How can a protein grip a surface where greasy helical side chains lie beside exposed glycine backbone and acidic groups? Burying the first is favorable, but polar atoms stripped of water need new partners. This site on an acyl-CoA thioester hydrolase from Pseudomonadota poses that problem for a nanobody.

Target sequence: METLKAVAHPWLCDAMGHMNVRFYTAFFDDASSFFVGGLGGGVDQLADAHLGWADVRHVVEFREEIRSGGLLRVCTRVIKVGRTSLTFQHELTGPCGNLHATMEVVSVMFDLEKRQAVPLPDTIRTAAEHLLSQQVD

Starting nanobody: QVQLVETGGGLVQAGGSLRLSCATSGFSVSNYAMGWYRQAPGKERELVASIYAFGLTKYADSVKGRFTISRDNAKNTISLEMNSLKPDDTAVYYCNILRYSTSRSSNWGQGTQVTVSS

Every binding verdict here rests on computed assessments of predicted structures, with nothing measured. Numbering runs sequentially along each chain, without an antibody scheme. Mutations are always in the binder, and each mutant is made from and compared with the template, the best design so far.

Problem: Is the mutant with Tyr32Asp in CDR1 and Tyr52Ser in CDR2 going to bind worse?

Solution: Yes, far worse, by prediction. Binder Tyr32 only grazes the target, but Tyr52 rests against target Leu39 and Ala127 and hydrogen-bonds to the Thr123 backbone. Losing that ring plausibly hurts, though the mutant cannot be placed reliably and neither mutation is isolated.

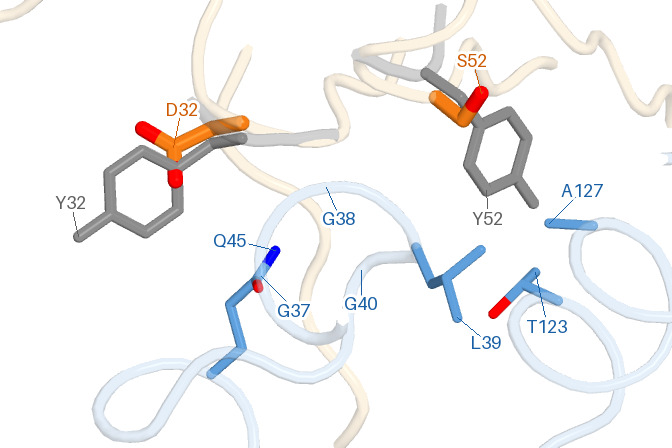
Tyr52Ser and Tyr32Asp near target Leu39, Gln45, Thr123 and Ala127, with old side chains gray, new ones orange and target residues blue. Throughout, dashed lines are the polar contacts of just the one model drawn; only those that persist from model to model count as bonds in the text.

Problem: Could Tyr52Leu alone boost affinity?

Solution: No, it reduces predicted binding. Leucine still reaches target Ala127 but gives up Leu39 and the Thr123 backbone bond, and binder Tyr100 also loses its bond to that threonine. Hydrophobicity alone seems insufficient here.

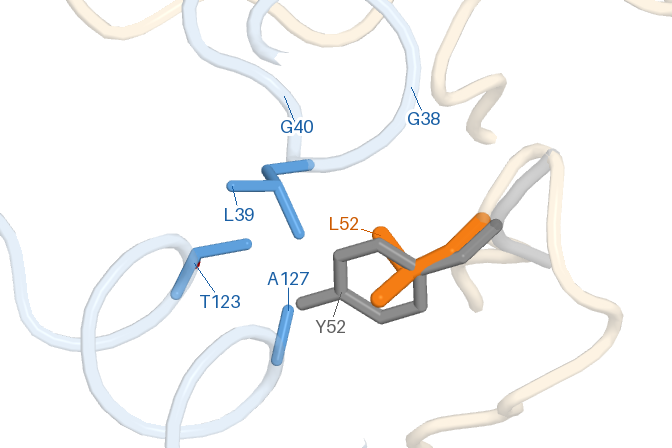
Tyr52Leu beside target Leu39, Thr123 and Ala127.

Problem: Should I worry that Tyr52Trp, with Tyr100Arg in CDR3, might wreck binding?

Solution: Yes, binding is predicted to worsen. Tryptophan covers target Leu39, Thr123 and Ala127 without tyrosine's hydrogen bond. Arginine keeps target Leu46 and bonds backbone to backbone with Gln45, but abandons Gly40, Pro121, Thr123 and Ile124. Either mutation could be responsible.

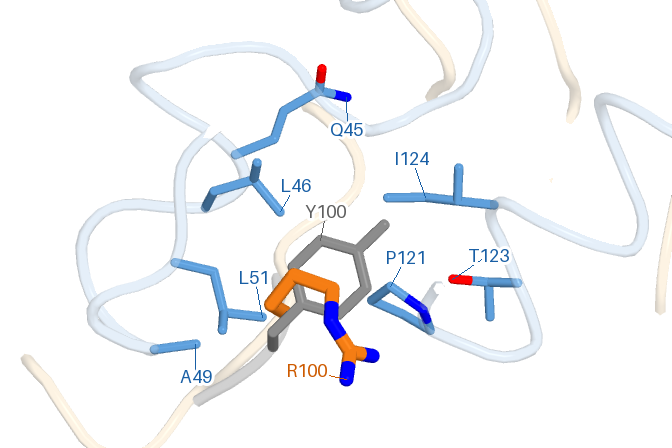
Tyr100Arg among target Gln45, Leu46, Pro121 and Ile124.

Problem: Would ordering Arg99Lys, in CDR3, give me a better binder?

Solution: No, a roughly equivalent one is expected, so the template stays. Arginine forms a salt bridge with target Asp48 and bonds to the Asp44 backbone, whereas lysine hardly reaches either. These links apparently add little, perhaps because water competes for them.

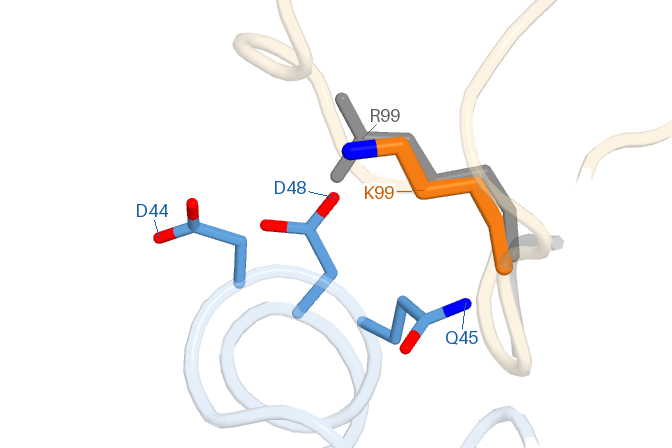
Arg99Lys near target Asp44, Gln45 and Asp48.

Problem: Explain what Lys58Leu in CDR2 and Thr102Ser in CDR3 do to binding.

Solution: They enhance predicted binding, and both enter the template. Leucine lies against target Thr126 as lysine does, but without a charge. Serine touches target Ala49 and hydrogen-bonds to its backbone, where threonine has no stable partner. Binder Tyr100 also gains target Ala49, while losing Leu46 and its Thr123 bond. The credit cannot be divided between the mutations.

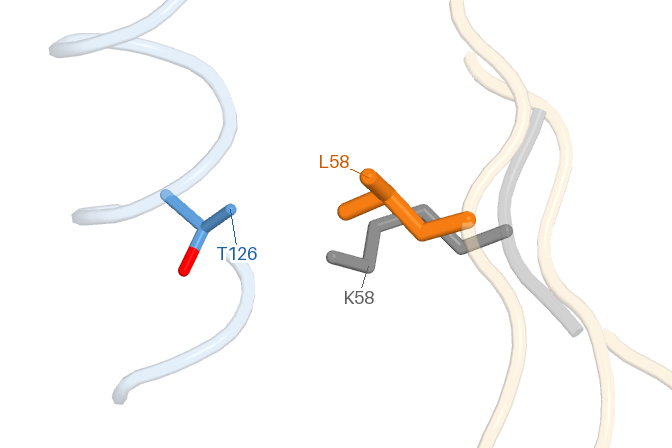
Lys58Leu beside target Thr126.

Problem: Is Tyr100Arg on its own going to make the new template bind worse?

Solution: Yes, the prediction is far worse. Tyrosine bonds to the target's Gly40 backbone and nestles against Ala49, Pro121 and Ile124. The mutant has no dependable placement, but such nonpolar surroundings probably suit a charged side chain poorly.

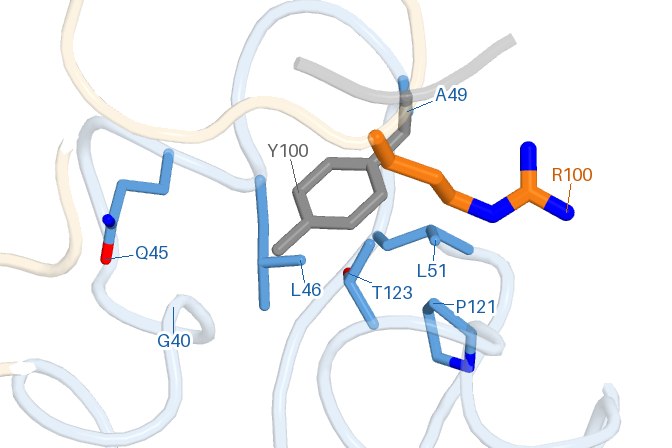
Tyr100Arg near target Gly40, Ala49 and Pro121.

Problem: Could Ser106Ala, in CDR3, strengthen binding?

Solution: No, computed binding stays about level, and serine is kept. Neither residue holds a lasting contact with the target, so the hydroxyl seems dispensable.

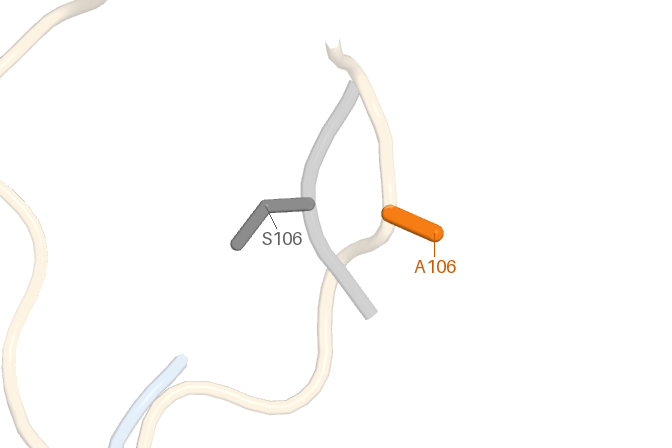
Ser106Ala, with the old binder laid onto the new pose and no target residue close enough to draw.

Problem: Is there reason to fear that Leu58Gly with Tyr100Ile might spoil binding?

Solution: Yes, binding is expected to weaken. Glycine has no side chain to meet target Thr126. Isoleucine preserves contact with target Ala49, Pro121 and Ile124, but lacks a hydroxyl for Gly40. Both losses may matter, and contacts shift elsewhere too.

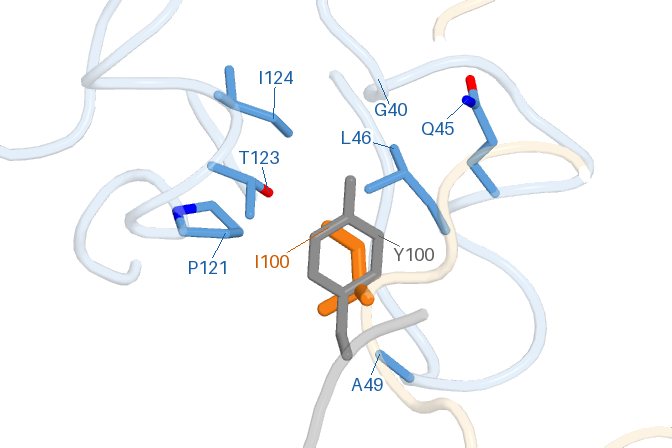
Tyr100Ile among target Gly40, Ala49, Pro121 and Ile124.

Problem: Would the CDR3 pair Leu98Ser and Ser105His give me a better binder?

Solution: No, a far worse one is predicted. The backbone bonds from these positions to target Gln45 and Asp48 survive, while leucine's contact with Thr123 disappears. That hardly explains so large a drop; an altered loop shape is one possibility.

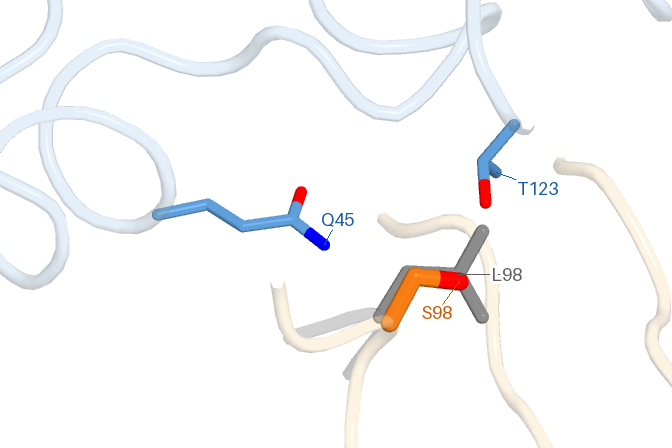
Leu98Ser near target Gln45 and Thr123.

Problem: What does Ala53Gly, in CDR2, do to binding?

Solution: It improves modelled binding and joins the template. Alanine merely touches target Gly38 in the preceding template, whereas glycine forms a hydrogen bond with it, backbone to backbone. Removing the methyl probably lets the chains approach more closely. The binder's Ala33 backbone also regains a bond to target Gln45.

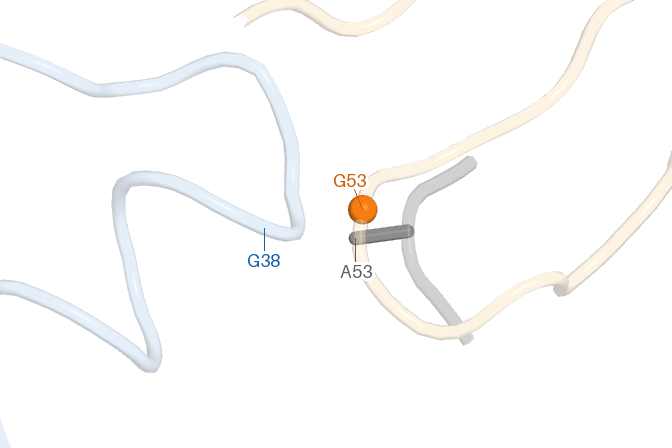
Ala53Gly beside target Gly38.

Problem: Is the Gly53Asn mutant going to bind worse?

Solution: Yes, it is predicted to. Asparagine leans on target Gly38 without the backbone bond, and binder Ser102 loses its bond to target Ala49. As with alanine, a side chain here seems to get in the way.

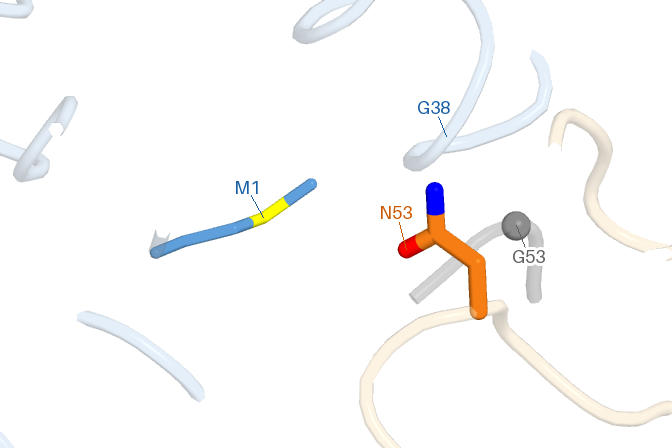
Gly53Asn near target Met1 and Gly38.

Problem: Could Phe54Asp, in CDR2, raise affinity?

Solution: No, expected affinity falls. Phenylalanine spreads over target Met1, Phe35, Gly38 and Leu39, while aspartate meets only Leu131. This greasy patch likely offers a carboxylate nothing in return for shedding water.

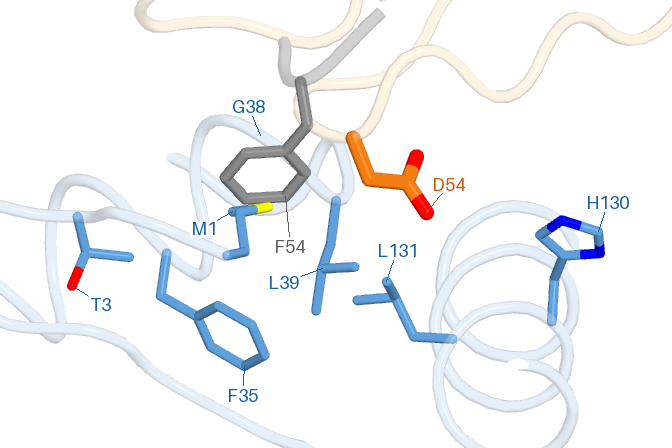
Phe54Asp among target Met1, Phe35, Leu39 and Leu131.

Problem: Should I be concerned that Phe54Leu might damage binding?

Solution: No, predicted binding barely changes, and the template keeps phenylalanine. Leucine retains target Met1 and Gly38, although the binder's backbone bonds to target Gly38 and Gln45 lapse. Set beside aspartate, this suggests that nonpolar character matters more here than aromaticity.

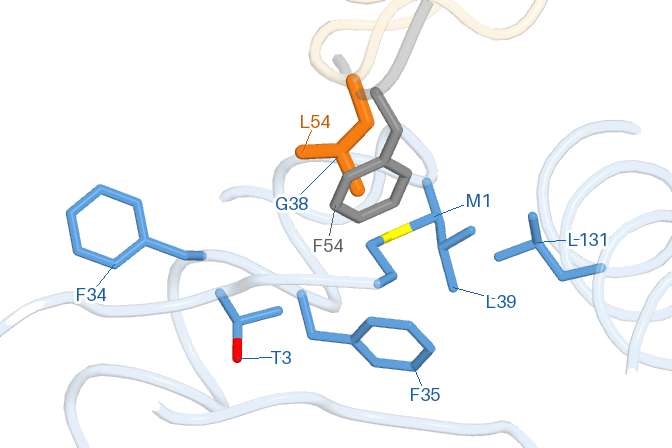
Phe54Leu among target Met1, Phe35, Gly38 and Leu39.

Problem: Would choosing Leu56Val, in CDR2, give me a better binder?

Solution: Yes, a better one is predicted, and it becomes the template. Valine keeps target His130 and Leu131 but releases Ala127, while binder Phe54 trades target Leu39 for Thr3. The shorter branch may sit more comfortably against the helix, though the contacts alone do not explain the gain.

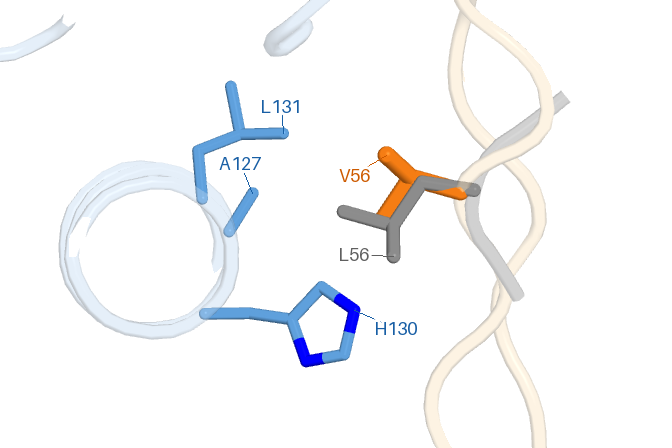
Leu56Val beside target Ala127, His130 and Leu131.

Problem: Explain how Arg104Tyr, in CDR3, affects binding.

Solution: It severely impairs computed binding. Arginine forms a salt bridge with target Glu113, touches and hydrogen-bonds to His50, and holds Asp48 through its backbone. Tyrosine sustains none of this, and binder Tyr100 and Ser102 lose target Ala49. The long, positive side chain probably anchors this stretch of loop.

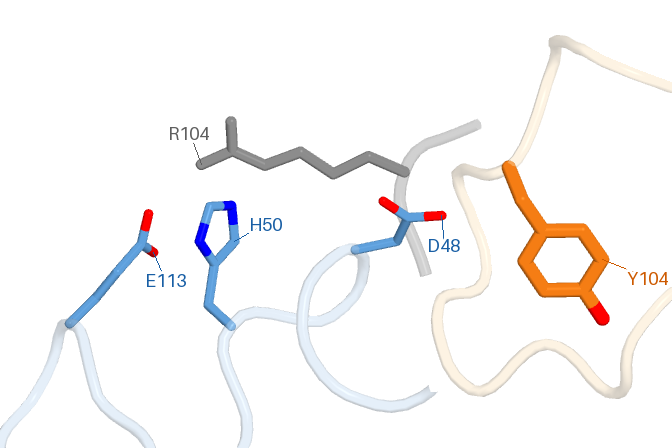
Arg104Tyr near target Asp48, His50 and Glu113.

Problem: Is the CDR1 mutant Ala33Gln going to bind worse?

Solution: Yes, far worse in the model. Alanine's backbone bond to target Gln45 gives way to glutamine's bonds to the Gly37, Gly38 and Gly40 backbones. Meanwhile binder Tyr32 loses target Asp44, and binder Arg99 its salt bridge. Crowding or the cost of burying an amide may outweigh the new bonds.

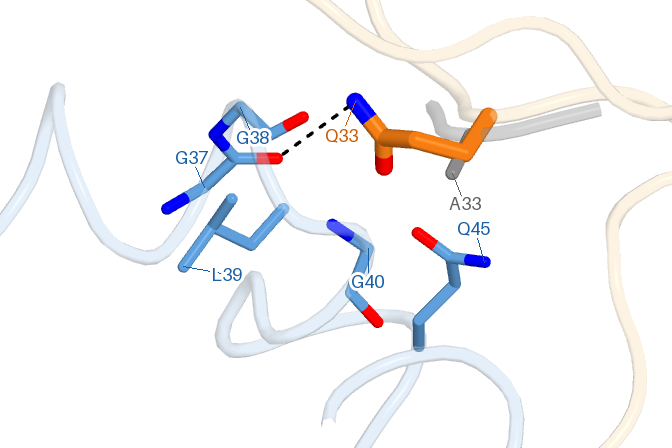
Ala33Gln beside target Gly37, Gly38, Gly40 and Gln45.

Problem: Could Tyr52Phe with Arg99Pro boost binding?

Solution: No, predicted binding drops sharply. Phenylalanine keeps target Leu39 and Ala127 but has no hydroxyl for the Thr123 backbone. Proline forfeits target Asp48, and binder Ser102 leaves target Ala49. Since lysine loses the same salt bridge harmlessly, the missing hydroxyl or proline's rigid backbone is the likelier cause.

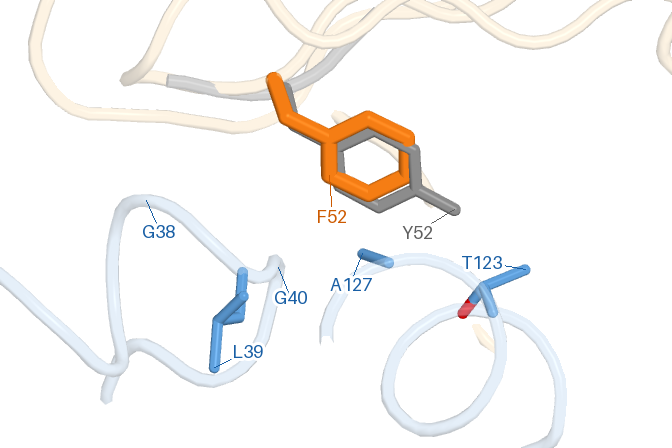
Tyr52Phe beside target Leu39, Thr123 and Ala127.

The best design carries Ala53Gly, Leu56Val, Lys58Leu and Thr102Ser. It is predicted to bind far better than the starting nanobody, with a confidently modelled interface.

Final sequence: QVQLVETGGGLVQAGGSLRLSCATSGFSVSNYAMGWYRQAPGKERELVASIYGFGVTLYADSVKGRFTISRDNAKNTISLEMNSLKPDDTAVYYCNILRYSSSRSSNWGQGTQVTVSS

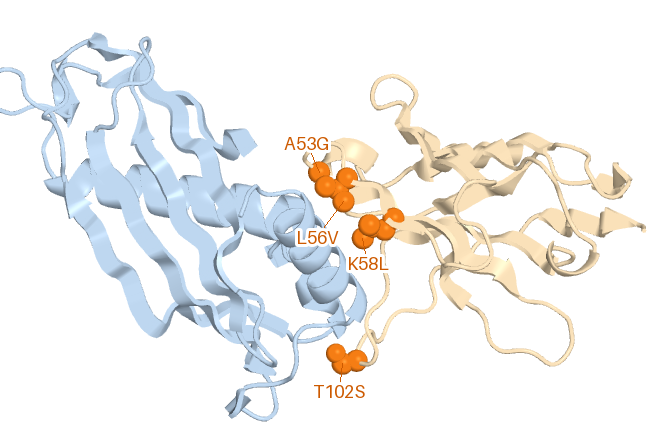
The final complex, with the target pale blue, the binder pale orange and side chains that differ from the start as orange spheres.

The predictions favor a binder whose CDR2 and CDR3 combine nonpolar packing with hydrogen bonds to target backbone. Tyrosines at binder positions 52 and 100 do both, bonding to target Thr123 and Gly40 respectively, while binder Arg104 engages target His50 and Glu113. Around these anchors, the binder does best with glycine at 53, alanine at 33, valine at 56 and a hydrophobic residue such as phenylalanine or leucine at 54. Its Leu58 and Ser102 are supported as a pair, as is keeping Leu98 and Ser105, whereas lysine at 99 and alanine at 106 are merely tolerated.

The predictions argue against aspartate at 54, arginine at 100, added bulk at 33 or 53, and giving up either anchoring tyrosine or Arg104. Proline at 99 is also suspect, though it is never tried alone.